# Fitting an antibody to the helices of a DUF3703 protein

The target is a DUF3703 domain-containing protein from Betaproteobacteria: MHDPIDFDPILYAHLMKKYRESAPHDLADQWLLLETLHVVSQTQFIPHLRVHDLMLHQAWRTRDWAEVSGQILRLLLVPLGHLTGRLPLGNSGRSDISPFKPMPPRRDMAEVVAQAHRTIARAAEIPS

The starting binder is an antibody Fv, made of a heavy and a light variable domain: VH: QVQLQESGPGLVKPSQTLSLTCSFSGFSPTSSLYRDGWIRQPSGKGLEWLAYIDSDGDTEYNPSLKSRLTISKDTSKNQVSLKITSVTAADTAVYFCARTNSYRNPYWGQGTLVTVSS VL: DIQMTQSTSSLSASVGDRVTITCRASQRIDISLAWYQQKPGKAVKLLIYYADSLQSGVPSRFSGSGSGTDYTLTISSLQQEDFATYFCQQNYELPYTFGQGTKLEIK

Computed backbone of the complex, before any changes:
Amino acid sequence: MHDPIDFDPILYAHLMKKYRESAPHDLADQWLLLETLHVVSQTQFIPHLRVHDLMLHQAWRTRDWAEVSGQILRLLLVPLGHLTGRLPLGNSGRSDISPFKPMPPRRDMAEVVAQAHRTIARAAEIPS
Amino acid sequence: QVQLQESGPGLVKPSQTLSLTCSFSGFSPTSSLYRDGWIRQPSGKGLEWLAYIDSDGDTEYNPSLKSRLTISKDTSKNQVSLKITSVTAADTAVYFCARTNSYRNPYWGQGTLVTVSS
Amino acid sequence: DIQMTQSTSSLSASVGDRVTITCRASQRIDISLAWYQQKPGKAVKLLIYYADSLQSGVPSRFSGSGSGTDYTLTISSLQQEDFATYFCQQNYELPYTFGQGTKLEIK
């Protein structure tokens, strides 16, 4: 039995919106958002693929060819990981990390998630 | 070049409301992963965290002061403000603003002294 | 509240000395600890975050270590510009609290 991590579609949508609204040249923020999106989505096949596709486009746009090749590999590995149930939970999804290594989440990603949770909770308290 | 500049009244009478403003320059106007905050330091004493406001507008307050604190931001002016109601002599301190970018890169202002005295 | 204790409030040293400043939390803070440098009339500067990670632009003579409740800041070879007050801060839970500071003075 695989150990599921609950996918939160509200959190995922919030982080995705934040990524799309971020400035293209603010690479530190953009990669932090993509890495966080990877951690929160990796148990869901379609969102997991989508995040790697975004990482590939980001790497291509910035001409980071090592990252491009790493993301192409990961796009090929995502279907296999989901079919076998071998998902490296907590992994950032970046090319400088083994695609097979599970990891505890970095603290900066935890801060992004905590901020998102507070924003989502506050919006739920204020009826429009 | 990144700069934070505190602005405040210098002298405030007891029971009044203390208002402080922090102006930010040199930061990306589109940054969406930051937290702005206020910290104070009474003379000869340690630092005391007061409040944070993040880029999404969510606030956190020091629980011991929460009933008297309000933090707000004006994104169009690139400013963050703090109000402290019902001040006493215990609120006399140097007040600093700070911004943490990408949850890693904190920048502090130089501080502004506020004295509460009749 | 998590109390942060810096056991030494003032410390005298000479240029070139190796200096260690300690900070103790009243409970485990899971490396959620930062070190700051404060000089009169200047903005406070982050030195170390997550207990041992060096902030960009900070000289390599600064290092941090520790876990659980006990943390240290080390300056391997003290320079003239390093005479300042040093604070630890925990970012583990609200309210985010600071140590009382350690003033590093020229001998």

The site is mostly helical and draws on two stretches of the target. One supplies K18, D29 and the hydrophobic pair L32 and L33. The other runs from R106 to R122, setting V112 and Q115 among many charged side chains. All three heavy CDR loops reach this surface, while the light chain touches it through Y50.

Every structure and binding outcome here comes from computation, with nothing measured at the bench. Residues are numbered sequentially along each chain, without an antibody numbering scheme. Each design makes one swap in the template, meaning the best design so far, and is compared with it.

## Heavy CDR-H1 and the hydrophobic patch

The heavy L33F variant is predicted to lose affinity. In the template, heavy L33 rests against target K18, D29, L32, L33 and V112, bridging both stretches of the site. Phenylalanine is also hydrophobic, but its rigid ring may be too bulky here. The variant has no reliable modelled pose, so crowding is only an inference.

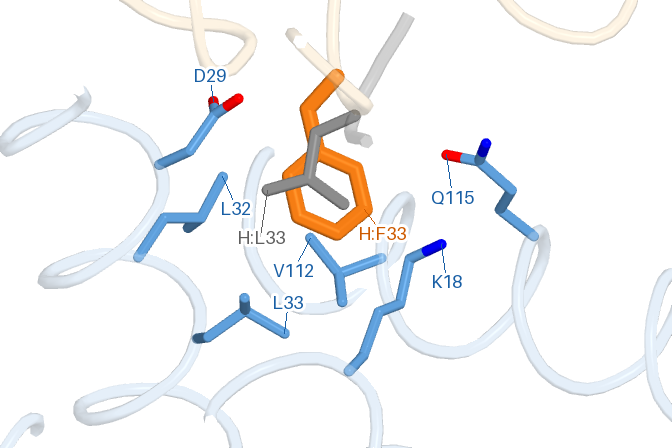
Heavy L33F, with the old side chain in gray, the new one in orange, and target K18, D29, L32, L33, V112 and Q115 in blue. Each close-up shows one of several predicted models, with close polar atoms joined by dashes; the description keeps to bonds found in a majority of the models.

## The aspartates of heavy CDR-H2

Heavy D56L versus the template: weaker predicted binding. The aspartate forms a salt bridge with target K18 and hydrogen bonds with Q115 and T119, plus a backbone hydrogen bond to R122. Leucine has a similar branched shape but can make none of those side-chain bonds. Its placement is uncertain, though losing that polar network is a likely cost.

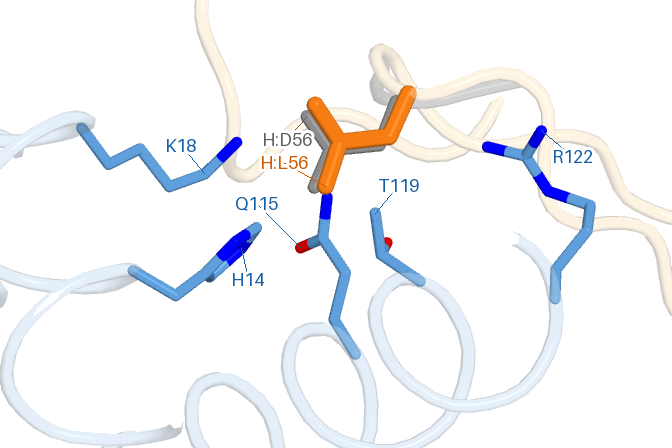
Heavy D56L laid onto the template's pose, near target H14, K18, Q115, T119 and R122.

Our calculations indicate that heavy D56T disfavors complex formation. Threonine offers a hydroxyl, but it has less reach than aspartate and no charge to pair with target K18. Again no dependable pose emerges. Taken with the leucine result, this suggests that the position needs aspartate's charge or geometry, and that polarity alone is too little.

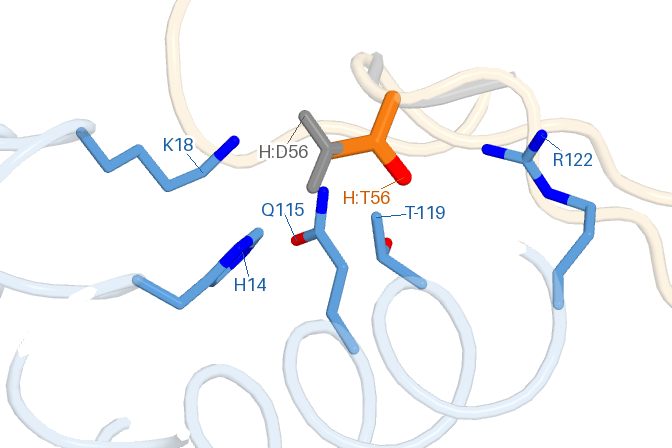
Heavy D56T overlaid on the template's pose, with target H14, K18, Q115, T119 and R122.

Heavy D54Q yields a binder that is expected to grip the target less firmly than the template does. Heavy D54 lies against target Q115 and pairs with the positive charge of R118. Glutamine is neutral and one carbon longer, so it gives up the salt bridge and may fit less neatly, although the model cannot place it with confidence.

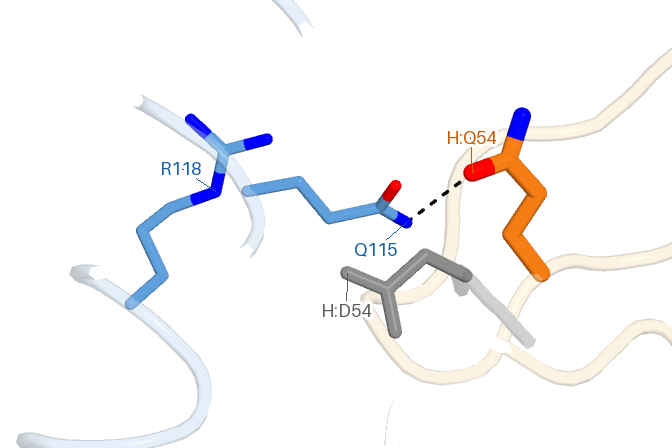
Heavy D54Q beside target Q115 and R118.

## Heavy CDR-H1 and CDR-H3 across the site

Heavy S32D: a worse binder, by prediction. The serine's contact is a backbone hydrogen bond to target K18. An acid beside a lysine might look attractive, but target D29 is also in the neighborhood, and partly burying a charge is costly. Either could matter, and there is no trustworthy pose to settle it. The starting design remains the template.

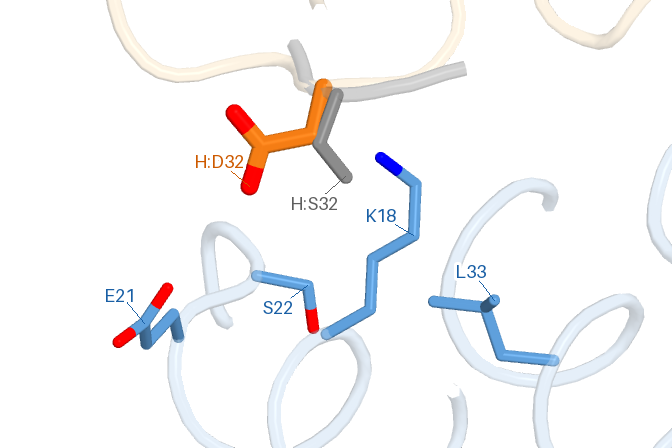
Heavy S32D among target K18, E21, S22 and L33.

Heavy Y103F is expected to improve binding greatly, and it becomes the template. The tyrosine sits against target E111, V112 and Q115 and hydrogen bonds to Q115. Phenylalanine gives up that bond, keeps the packing and extends it to D108.

Elsewhere, heavy T30 gains a hydrogen bond to target H25, heavy S31 gains a backbone bond to target D26, and heavy R35 is no longer close to the like charge of target R118. Removing the hydroxyl may let the whole interface settle a little differently.

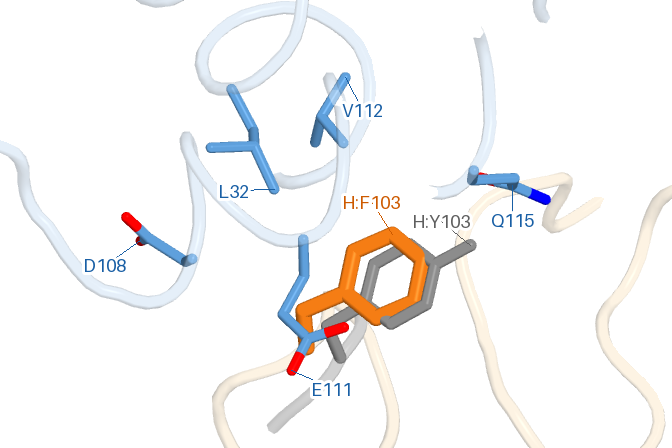
Heavy Y103F with target L32, D108, E111, V112 and Q115.

The heavy L33Y variant suffers a large loss of predicted affinity. It replaces the leucine facing target L32, L33 and V112 with a bigger ring tipped by a polar group. No convincing pose is found, but a second aromatic faring poorly here supports the idea that space is limited.

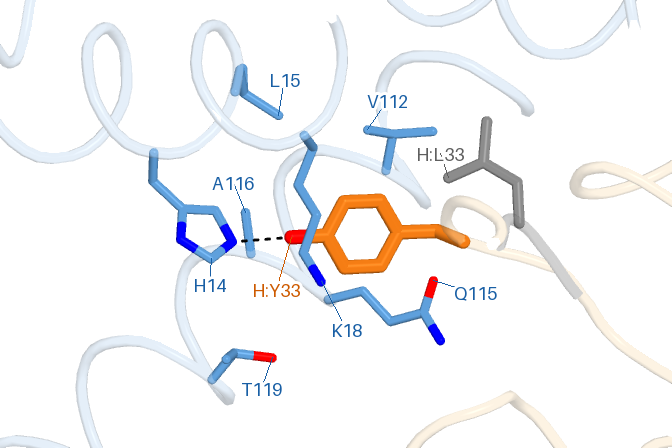
Heavy L33Y with target H14, L15, K18, V112, Q115, A116 and T119.

Heavy R104F versus the template: far weaker computed binding. The arginine forms a salt bridge with target D108 while sitting near the positive R106. Phenylalanine would remove both the attraction and the repulsion. Its pose is unresolved, but the result suggests that the salt bridge matters more, or that a hydrophobic ring is ill suited to such charged surroundings.

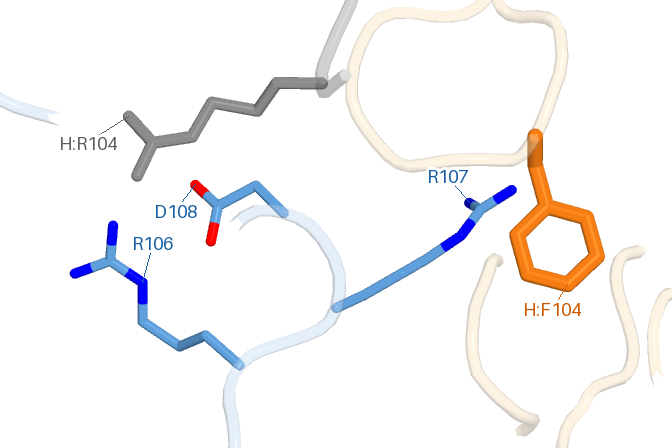
Heavy R104F laid onto the template's pose, beside target R106, R107 and D108.

Our calculations indicate that heavy S32V favors complex formation, so it joins Y103F in the template. The serine at this stage makes backbone hydrogen bonds to target K18 and D29. Valine keeps both and adds packing against K18, although heavy S31 loses its backbone bond to target D26.

Lysine carries its charge at the end of a long hydrocarbon stem. Covering that stem may be what this position does best, which would fit the opposite outcomes of valine and aspartate.

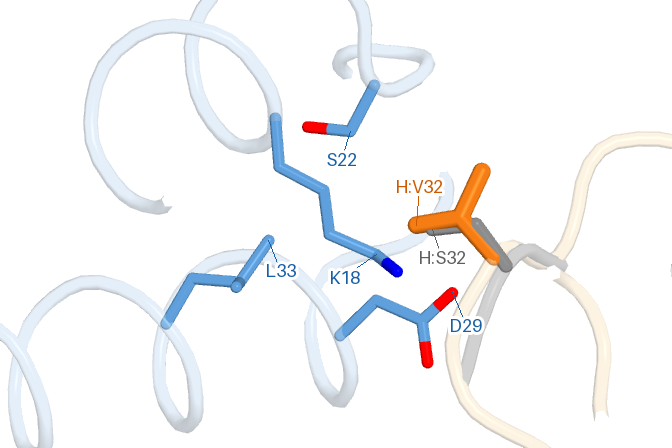
Heavy S32V among target K18, S22, D29 and L33.

## Heavy CDR-H2 beside the target's arginines

Heavy D58N yields a binder that is predicted to grip more firmly, and the swap is carried forward. The aspartate touches target R118 and T119, hydrogen bonds to the side chain and backbone of T119, and forms a salt bridge with R122. Asparagine stays against R118 and hydrogen bonds to T119 and R122.

Backbone bonds also appear from heavy G57 to target R122 and from heavy S31 to target D26. Meanwhile heavy D56 loses its hydrogen bond to target Q115, and heavy S102 its bond to target D29. The amide may let the loop sit more comfortably, but these trades do not clearly explain the gain.

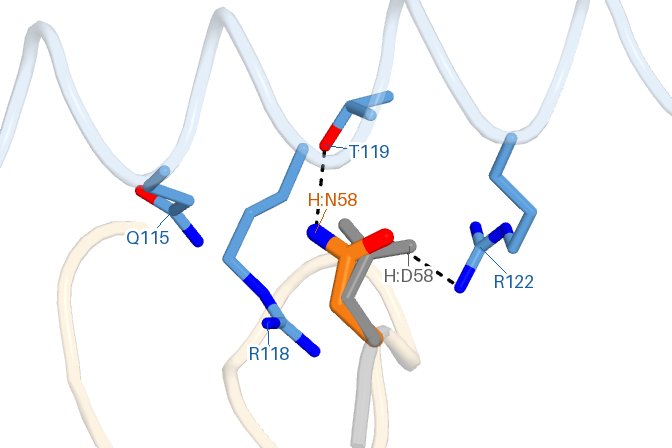
Heavy D58N alongside target Q115, R118, T119 and R122.

## The heavy loops around target V112 and E111

Heavy L33F, now on the S32V+D58N+Y103F template: a worse binder in the calculations. Leucine contacts target D29, L32, L33 and V112, and the ring keeps these while adding K18. Heavy D56 regains its bond to target Q115, but the backbone bonds from heavy S31 to target D26 and from heavy V32 to target K18 disappear. The ring may be making room for itself at the expense of its own loop.

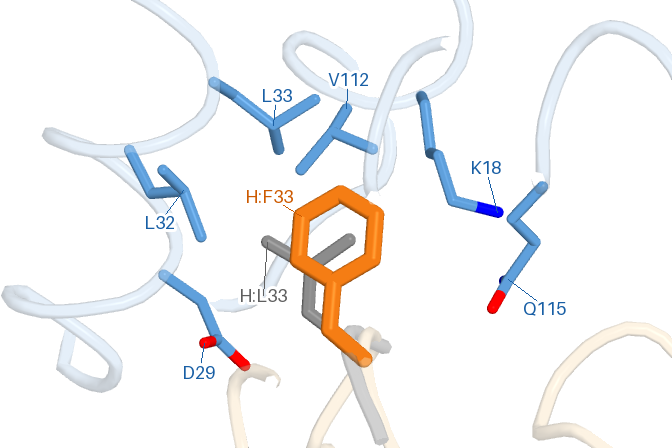
Heavy L33F with target K18, D29, L32, L33, V112 and Q115.

Heavy L33V is expected to leave binding about as it is, and the template keeps leucine. The shorter valine still meets target D29 and L32 but no longer reaches L33 or V112, and heavy S31 loses its backbone bond to target D26. Apparently this spot forgives a little empty space more readily than extra bulk.

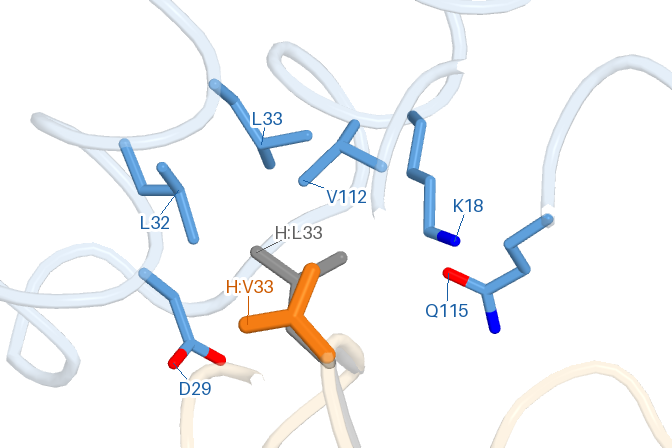
Heavy L33V with target K18, D29, L32, L33, V112 and Q115.

The heavy R35Y variant roughly keeps its predicted affinity and is not carried forward. Arginine forms a salt bridge with target E111, whereas tyrosine only grazes R107 and E111. A new hydrogen bond from heavy Y52 to target R118 may compensate, or the salt bridge may simply be worth little.

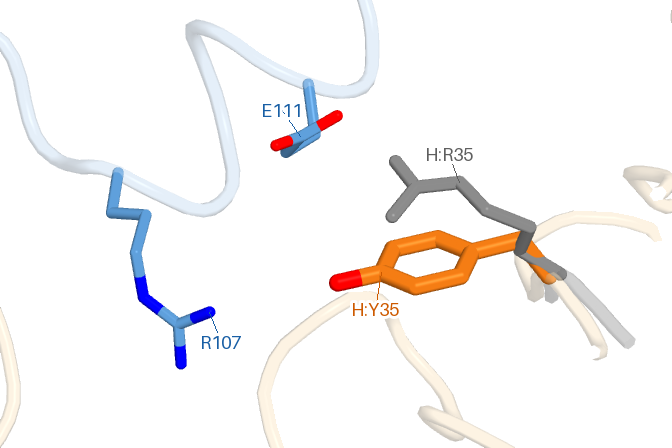
Heavy R35Y near target R107 and E111.

Heavy F103Y versus the template: about equivalent in modelled binding, so phenylalanine stays. Tyrosine keeps the ring's contacts with target D108, E111, V112 and Q115 and restores the hydrogen bond to Q115. Heavy D56 and S102 regain their bonds to target Q115 and D29, respectively. Heavy L33 touches target K18 again, while heavy V32 loses its backbone bond to that lysine.

The same hydroxyl makes a large difference in the starting design. Its effect seems to depend on the background, which now includes heavy S32V+D58N, and the contacts do not reveal why.

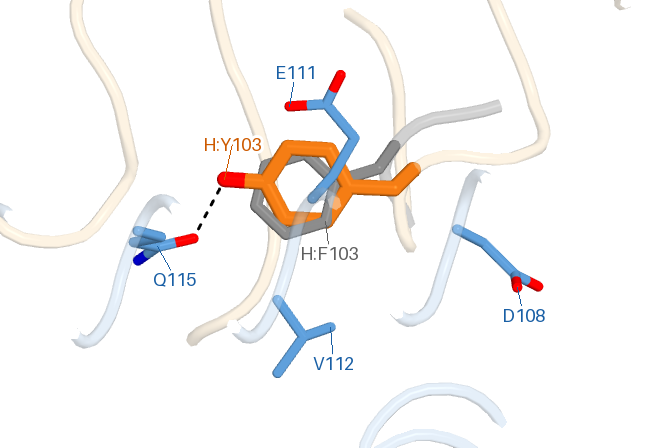
Heavy F103Y with target D108, E111, V112 and Q115.

## The whole interface

The best design carries heavy S32V+D58N+Y103F and is predicted to bind far better than the start, with a confidently modelled interface: VH: QVQLQESGPGLVKPSQTLSLTCSFSGFSPTSVLYRDGWIRQPSGKGLEWLAYIDSDGNTEYNPSLKSRLTISKDTSKNQVSLKITSVTAADTAVYFCARTNSFRNPYWGQGTLVTVSS VL: DIQMTQSTSSLSASVGDRVTITCRASQRIDISLAWYQQKPGKAVKLLIYYADSLQSGVPSRFSGSGSGTDYTLTISSLQQEDFATYFCQQNYELPYTFGQGTKLEIK

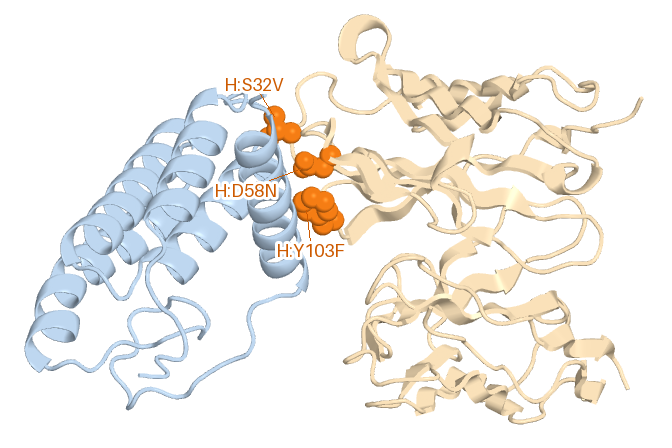
The final complex, with the target in pale blue, the binder in pale orange and the side chains that differ from the start as orange spheres.

The predictions favor a compact hydrophobic center on the heavy chain. That means valine at heavy 32 against target K18, leucine or valine at heavy 33 against target D29 and L32, and an aromatic ring at heavy 103 over target E111, V112 and Q115. Phenylalanine is the safer ring, since tyrosine matches it only in the later background.

Around that center, they favor particular polar partners: aspartate at heavy 56 for target K18 and T119, aspartate at heavy 54 beside target Q115, and arginine at heavy 104 for target D108. Some salt bridges appear dispensable. Neutral asparagine is preferred at heavy 58 beside target R122, and heavy 35 accepts tyrosine in place of arginine.

The calculations argue against aromatic bulk at heavy 33, aspartate at heavy 32, and the tested neutral replacements at heavy 54, 56 and 104. On this surface, an extra contact or a pair of opposite charges is best judged by how the surrounding loop accommodates it.